# Nanobody design against a bacterial ubiquitin Mut7-C domain-containing protein

Target sequence: MVKVKLHLHLARFGEMGNKEFTINYEENMTLESLLKKLRIPKEEVGMFVVNGRWQDKNYIILDKDSIEIFPVYLGG

Starting nanobody binder, numbered sequentially along the chain: QVQLQESGGGLVQAGGSLTLSCAVSGLTSSDSLAGWFRQAPGKEREFVAAIGVFSPATYYTDSVKGRFTISRDNAKNTVFLQMNSLKPEDTAVYYCAAYERVYDYRRGRRVIYDYWGQGTQVTVSS

Computed backbone of the complex, before any changes:
Amino acid sequence: MVKVKLHLHLARFGEMGNKEFTINYEENMTLESLLKKLRIPKEEVGMFVVNGRWQDKNYIILDKDSIEIFPVYLGG
Amino acid sequence: QVQLQESGGGLVQAGGSLTLSCAVSGLTSSDSLAGWFRQAPGKEREFVAAIGVFSPATYYTDSVKGRFTISRDNAKNTVFLQMNSLKPEDTAVYYCAAYERVYDYRRGRRVIYDYWGQGTQVTVSS
């Protein structure tokens, strides 16, 4: 089981509209492939935090990971 | 070489305020963040707040939004976390952290590096 939390307006892409939910572990799934599974446009994502660390879209998700996804902020 | 030095922790009564500081030097990537994570006893480390090193982007976890404010002083290369309306649940070791994505020509892709301070204790009494 993998825990997912979608911050701010990304919550609209959550399971049943929930900002916090779990997904089944899948071998070799990246954060980028998770975005595709959740139908989150990659352009809307600003950063990932996994198990209390920043991570990149290429991070390979492990079982029991806790994932937080934040939307882009208005950058300069 | 990236260096992080945090300060400003301490003991404060619930409802009180503290300001954490982190001097951050050596970051070169325009795609960089600095900020804080915290770890309470018996809990996993969690994200608190972050700010773009070269951009105005700010990020907050839900439980601190509206109470904590992250900011930068570019002249001093220092990031500040103003913590207001503190609650006992905010008690934790607060770690300054930085993150940058750097293009790695050998790998032909961007690689991330993260950097961590040694932590400063914040204790909020009821």

All structures and binding effects here come from computer prediction, not laboratory measurement.

## Round 1: proline 56 to alanine, tyrosine 59 to leucine, aspartate 114 to threonine

Which way does predicted binding move with these binder changes? Sharply downward.

In the starting incumbent, CDR2's Pro56 grazes target Tyr73, Tyr59 rests on target Met47 and Phe70, and CDR3's Asp114 forms a salt bridge with target Arg53. The variant cannot be placed reliably; removing an aromatic ring and a charge together may cost too much.

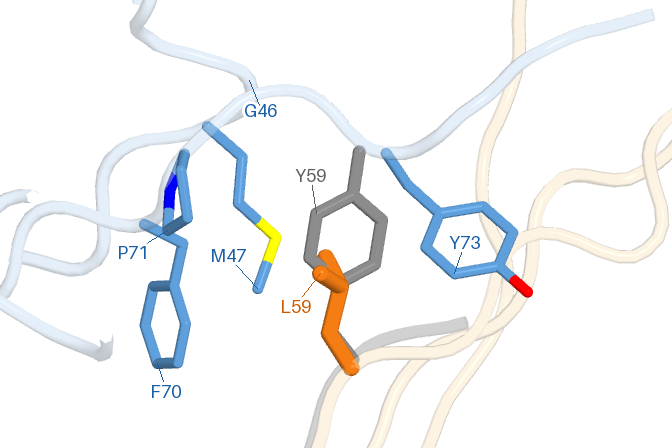
Tyrosine 59 to leucine, overlaid on the earlier pose near target Met47 and Phe70, with the old side chain gray, the new orange and the target blue. Each close-up shows one of several predicted models, with close polar atoms joined by dashes; the text goes by what most predictions agree on, which may be fewer bonds.

## Round 2: alanine 34 to leucine, alanine 50 to tyrosine, tyrosine 59 to phenylalanine

Does this variant at least match the incumbent? No, its predicted binding falls far short.

Ala34 in CDR1 brushes target Trp54, and Ala50 in CDR2 sits against it. Larger residues may crowd that ring, though no dependable pose emerges to show it.

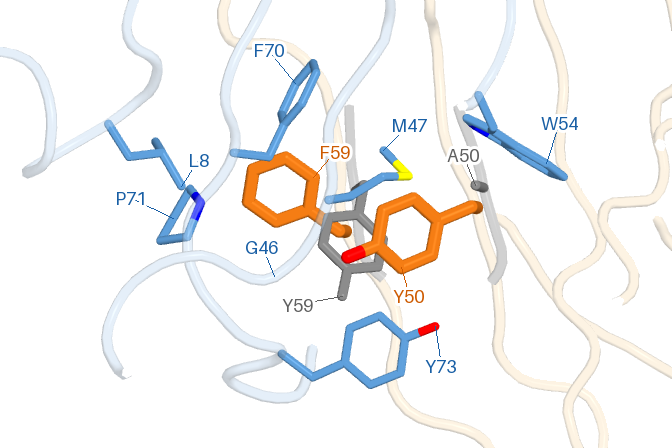
Tyrosine 59 to phenylalanine and alanine 50 to tyrosine, near target Met47, Trp54 and Phe70.

## Round 3: alanine 50 to glycine, tyrosine 59 to leucine

What consequence does this pair have? Predicted binding becomes much weaker.

Gly50, lacking alanine's methyl, loses steady contact with target Trp54. Leu59 still reaches target Met47 and Phe70, but without a flat ring. Either loss could matter.

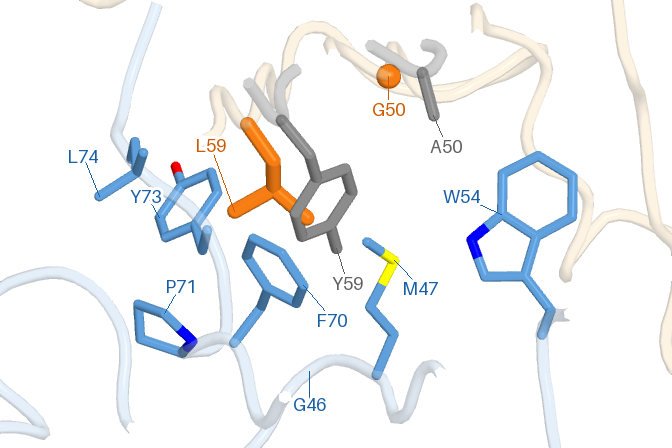
Tyrosine 59 to leucine and alanine 50 to glycine, near target Met47, Trp54 and Phe70.

## Round 4: alanine 97 to phenylalanine, arginine 101 to serine

What are these changes likely to do to binding? Diminish it greatly, the model predicts.

In the incumbent's CDR3, Ala97 lies against target Trp54, while Arg101 only skims target Asp56. The variant's placement is uncertain, perhaps because phenylalanine overfills alanine's space.

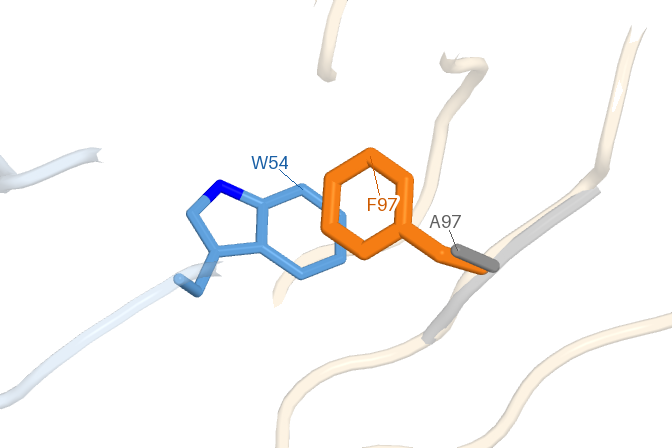
Alanine 97 to phenylalanine, overlaid on the earlier pose beside target Trp54.

## Round 5: alanine 57 to proline, threonine 58 to leucine, aspartate 114 to glutamine

Is predicted binding enhanced? No, it is essentially unaltered, and the incumbent stays.

In CDR2, Pro57 remains peripheral, while Leu58 turns a glancing contact with target Tyr73 into packing. Gln114 trades the salt bridge for packing and a hydrogen bond to the backbone at target Trp54. Gains and losses may cancel.

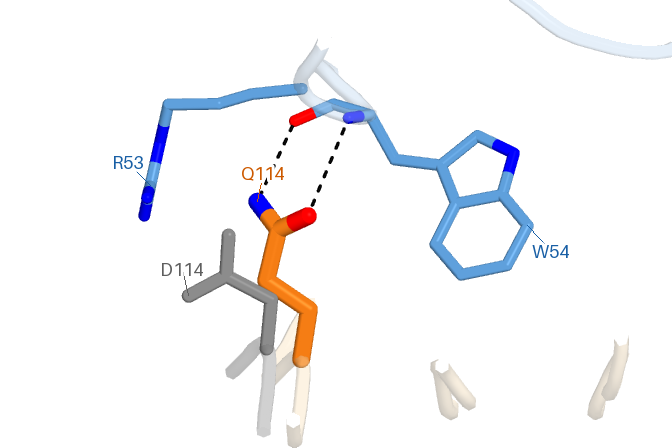
Aspartate 114 to glutamine, beside target Arg53 and Trp54.

## Round 6: glycine 35 to leucine, serine 55 to aspartate

Which direction does predicted binding take? Steeply downward.

Gly35 in CDR1 borders target Trp54, whereas Ser55 in CDR2 has no lasting target contact. The variant finds no trustworthy pose, and crowding by leucine is a plausible cause.

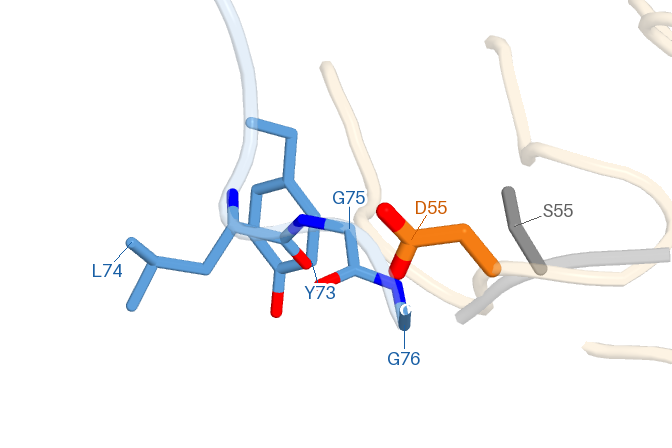
Serine 55 to aspartate, overlaid on the earlier pose near target Tyr73 and Leu74.

## Round 7: leucine 33 to valine, tyrosine 59 to methionine

Does this variant clear the incumbent's bar? No, it is predicted to miss widely.

Val33 in CDR1 still meets target Trp54, and Met59 adds target Val72 to tyrosine's partners. However, binder Phe37 loses target Arg53 and binder Ala50 loses target Trp54, suggesting a poorer overall fit.

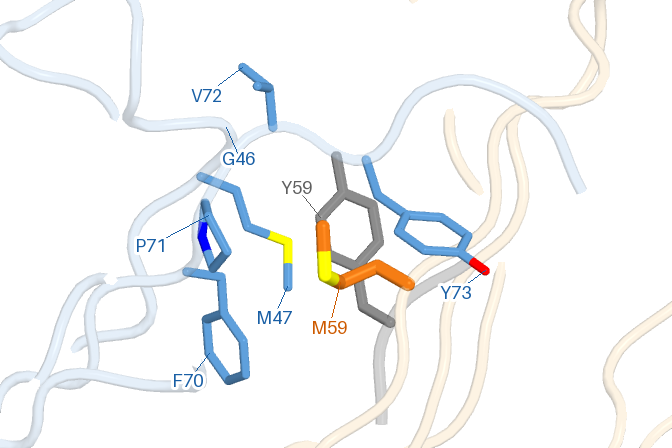
Tyrosine 59 to methionine, near target Met47, Phe70 and Val72.

## Round 8: tyrosine 59 to phenylalanine, tyrosine 99 to tryptophan

What follows for binding? It is predicted to weaken.

Phe59, lacking tyrosine's hydroxyl, touches target Gly46 and Met47 but loses Phe70, which may hurt. In CDR3, the larger Trp99 contacts target Trp54 as tyrosine does.

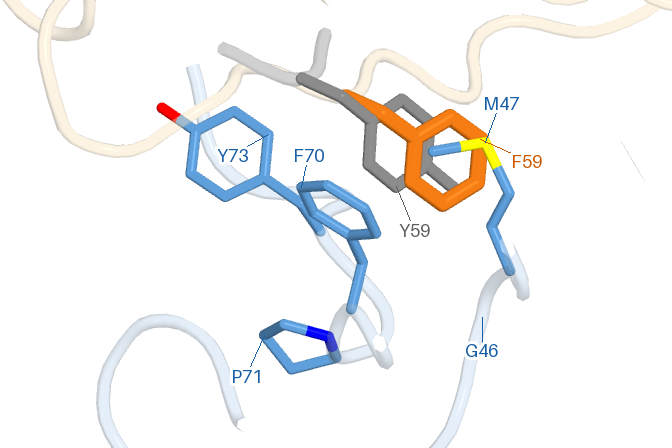
Tyrosine 59 to phenylalanine, near target Gly46, Met47 and Phe70.

## Round 9: threonine 58 to isoleucine, aspartate 114 to asparagine

What is this pair likely to do to binding? Enhance it, by prediction, and the variant becomes the incumbent.

Hydrophobic Ile58 settles against target Tyr73, which threonine only grazes. Asn114 gives up the salt bridge but nestles against target Arg53 and Trp54, hydrogen-bonding to the latter's backbone. Either change could account for the gain.

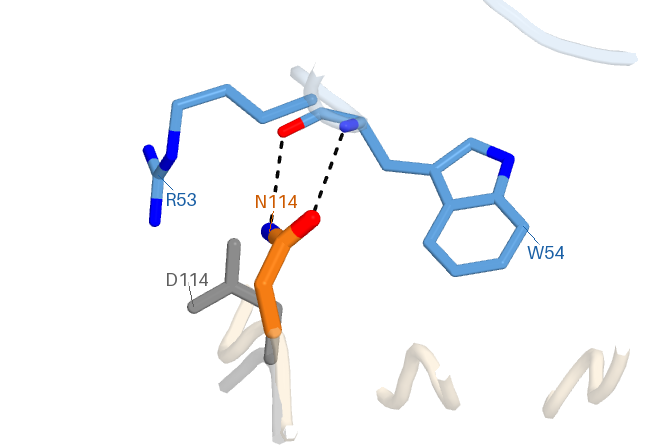
Aspartate 114 to asparagine, beside target Arg53 and Trp54.

## Round 10: glycine 35 to aspartate, alanine 97 to proline

Is binding enhanced here? No, it is predicted to be greatly diminished.

Both binder positions adjoin target Trp54, and the variant cannot be positioned with confidence. Aspartate may bury a charge beside the ring, while proline may distort the backbone.

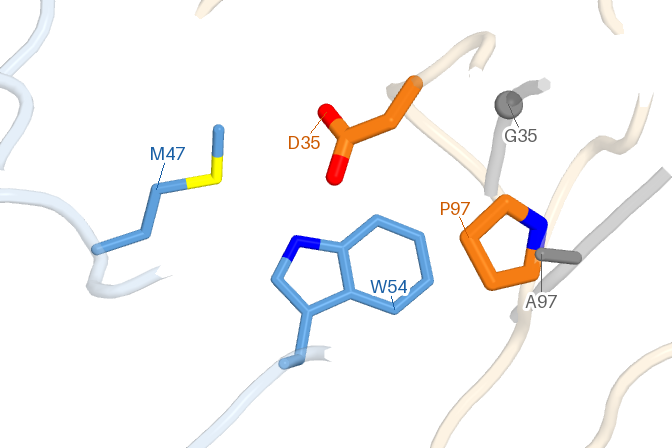
Glycine 35 to aspartate and alanine 97 to proline, overlaid on the earlier pose near target Met47 and Trp54.

## Round 11: isoleucine 58 to tryptophan, asparagine 114 to glutamate

Where does predicted binding go? Far downward.

Bulky Trp58 hardly reaches target Tyr73. Glu114 forms a salt bridge with target Arg53 but drops asparagine's contacts with Trp54. Binder Ile112 and Trp116 also lose target Gln55 and Arg53, respectively, so the charge pair apparently cannot compensate.

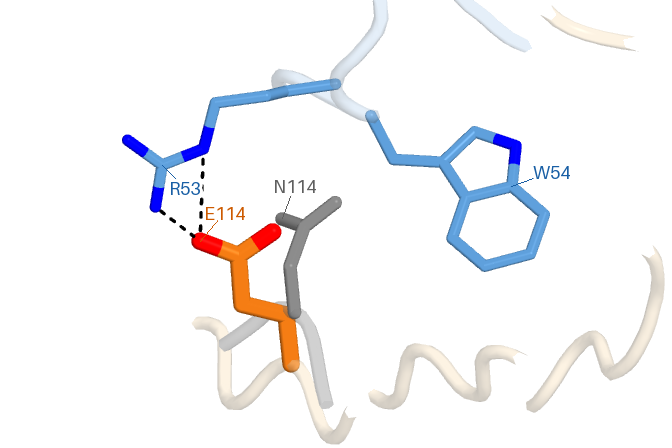
Asparagine 114 to glutamate, beside target Arg53 and Trp54.

## Round 12: proline 56 to arginine, alanine 98 to asparagine

Is this variant at least as good as the incumbent? No, its predicted binding falls short.

The incumbent's Pro56 rests on target Tyr73, which flexible Arg56 merely brushes, a possible reason for the decline. In CDR3, Asn98 stays as marginal to target Trp54 as alanine.

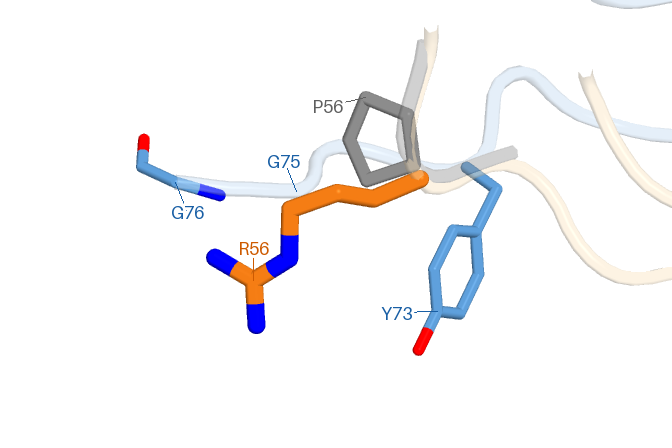
Proline 56 to arginine, near target Tyr73 and Gly75.

## Round 13: isoleucine 58 to tyrosine, tyrosine 99 to threonine, asparagine 114 to isoleucine

What consequence do these changes have? Predicted binding becomes weaker.

Tyr58 keeps target Tyr73, adds a hydrogen bond between their backbones and reaches target Gly75. Smaller Thr99 still touches target Trp54. Ile114 retains asparagine's packing but loses its hydrogen bond, which may help offset the additions.

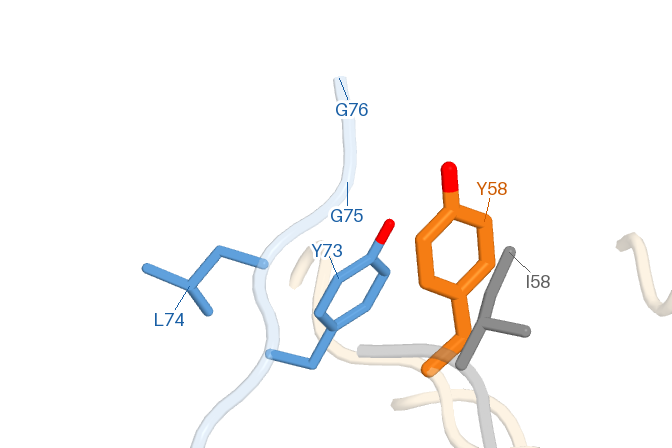
Isoleucine 58 to tyrosine, near target Tyr73 and Gly75.

## Round 14: tyrosine 59 to tryptophan, isoleucine 112 to histidine, asparagine 114 to aspartate

What is the likely effect on binding? A predicted enhancement, making this the new incumbent.

Trp59 keeps target Gly46, Met47 and Phe70 and adds a hydrogen bond to the backbone of target Pro71, as its ring NH allows. In CDR3, His112 gives up target Gln55 but hydrogen-bonds to Asp56. Asp114 exchanges its Trp54 contacts for the salt bridge with target Arg53. The new bonds plausibly help, though none is tested alone.

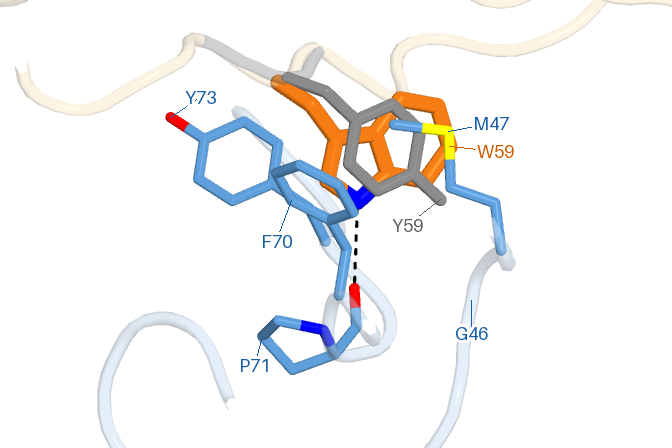
Tyrosine 59 to tryptophan, near target Met47, Phe70 and Pro71.

## Round 15: isoleucine 58 to leucine, aspartate 114 to tyrosine

Does this variant enhance binding? No, predicted binding is much diminished.

Leu58 engages target Tyr73, which this incumbent's Ile58 only skims. Tyr114 replaces the salt bridge with packing and hydrogen bonds along target Arg53, Trp54 and Gln55. Yet framework Asp62 loses its salt bridge to target Lys5, and Trp116 leaves target Arg53. Local gains may come at the expense of the wider fit.

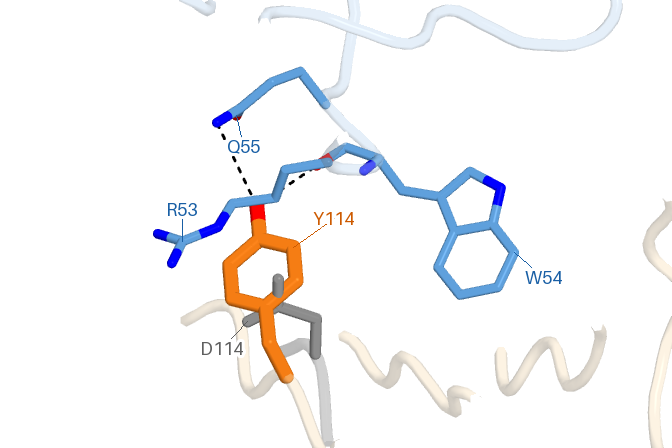
Aspartate 114 to tyrosine, beside target Arg53, Trp54 and Gln55.

## Round 16: glycine 35 to histidine, isoleucine 58 to valine

Which way does predicted binding shift? Strongly downward.

No reliable pose appears. Valine trims a residue only lightly touching target Tyr73, so histidine crowding target Trp54 seems the likelier cause.

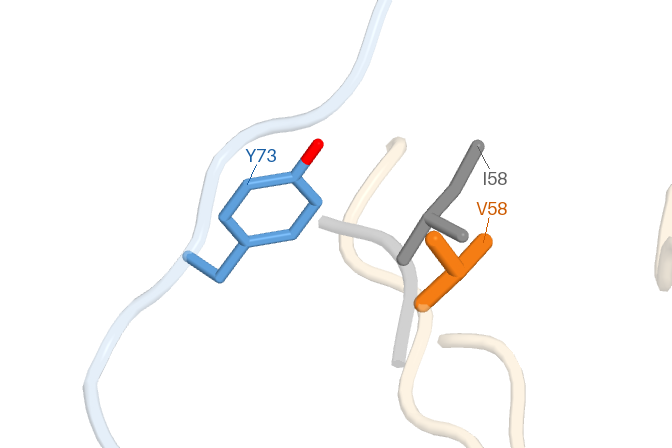
Isoleucine 58 to valine, beside target Tyr73.

## Round 17: tyrosine 99 to arginine, aspartate 114 to asparagine

Does this variant meet the incumbent's standard? Yes, it surpasses it in predicted binding and takes its place.

Arg99 keeps target Trp54, whose ring can suit a cation, but loses tyrosine's contacts with Gln55 and the Asp56 backbone. Asn114 again swaps the salt bridge for packing and a bond to the target Trp54 backbone. Binder Arg109 gains target Asn58, while His112 loses a hydrogen bond to target Asp56. These mixed contacts do not fully explain the gain.

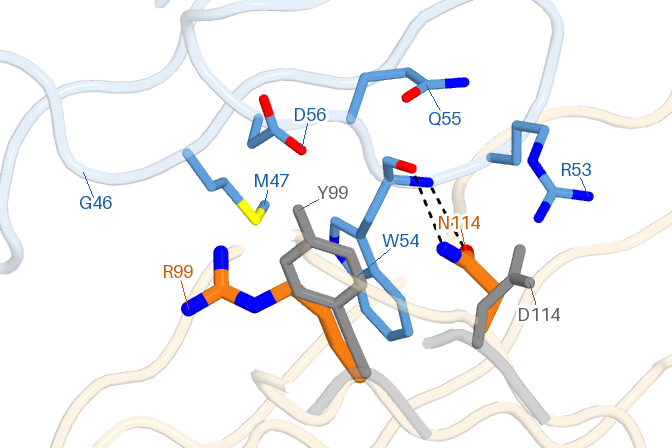
Tyrosine 99 to arginine and aspartate 114 to asparagine, near target Arg53, Trp54 and Asp56.

## Round 18: leucine 33 to phenylalanine, alanine 57 to valine, histidine 112 to tyrosine

What do these changes mean for binding? It is predicted to become much weaker.

Phe33 adds target Met47 to Trp54, and Val57 stays on target Tyr73. Tyr112 gains target Gln55 but loses the bond from histidine's backbone to target Asp56. That loss, or the extra bulk, may be responsible.

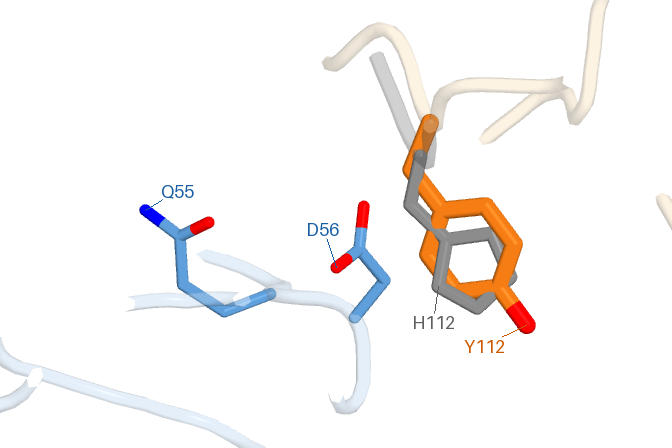
Histidine 112 to tyrosine, beside target Gln55 and Asp56.

## The final design

The overall best comes from round 17 and carries Ile58, Trp59, Arg99, His112 and Asn114. Its interface is confidently modelled, and its predicted binding far exceeds the starting design's.

Final sequence: QVQLQESGGGLVQAGGSLTLSCAVSGLTSSDSLAGWFRQAPGKEREFVAAIGVFSPAIWYTDSVKGRFTISRDNAKNTVFLQMNSLKPEDTAVYYCAARERVYDYRRGRRVHYNYWGQGTQVTVSS

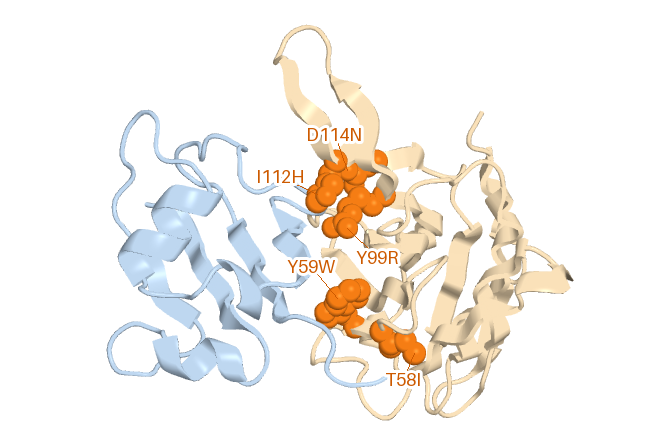
The final complex, with the target pale blue, the binder pale orange and side chains differing from the start as orange spheres.

## What the predictions favor

Target Trp54 is the hub, surrounded by binder Leu33, Phe37, Ala97, Arg99 and Asn114. The predictions favor keeping nearby Gly35, Ala50 and Ala97, since every variant replacing them fares much worse, though always alongside other changes.

Target Met47 and Phe70 appear to suit aromatics: framework Phe47, and a Trp59 that also hydrogen-bonds to target Pro71. Variants with leucine, methionine or phenylalanine at 59 all lose ground. Target Tyr73 takes compact, nonpolar Pro56 and Ala57, with Ile58 nearby.

At the polar edges, the predictions favor retaining binder Asp62 against target Lys5 and Lys19, Arg45 bonded to the target Gly52 backbone, Trp116 against target Arg53, and His112 at target Asp56. Position 114 appears to suit short, polar asparagine or aspartate, with no salt bridge required. Avoid crowding target Trp54, and avoid bulk that wins local contacts while loosening the rest of the interface.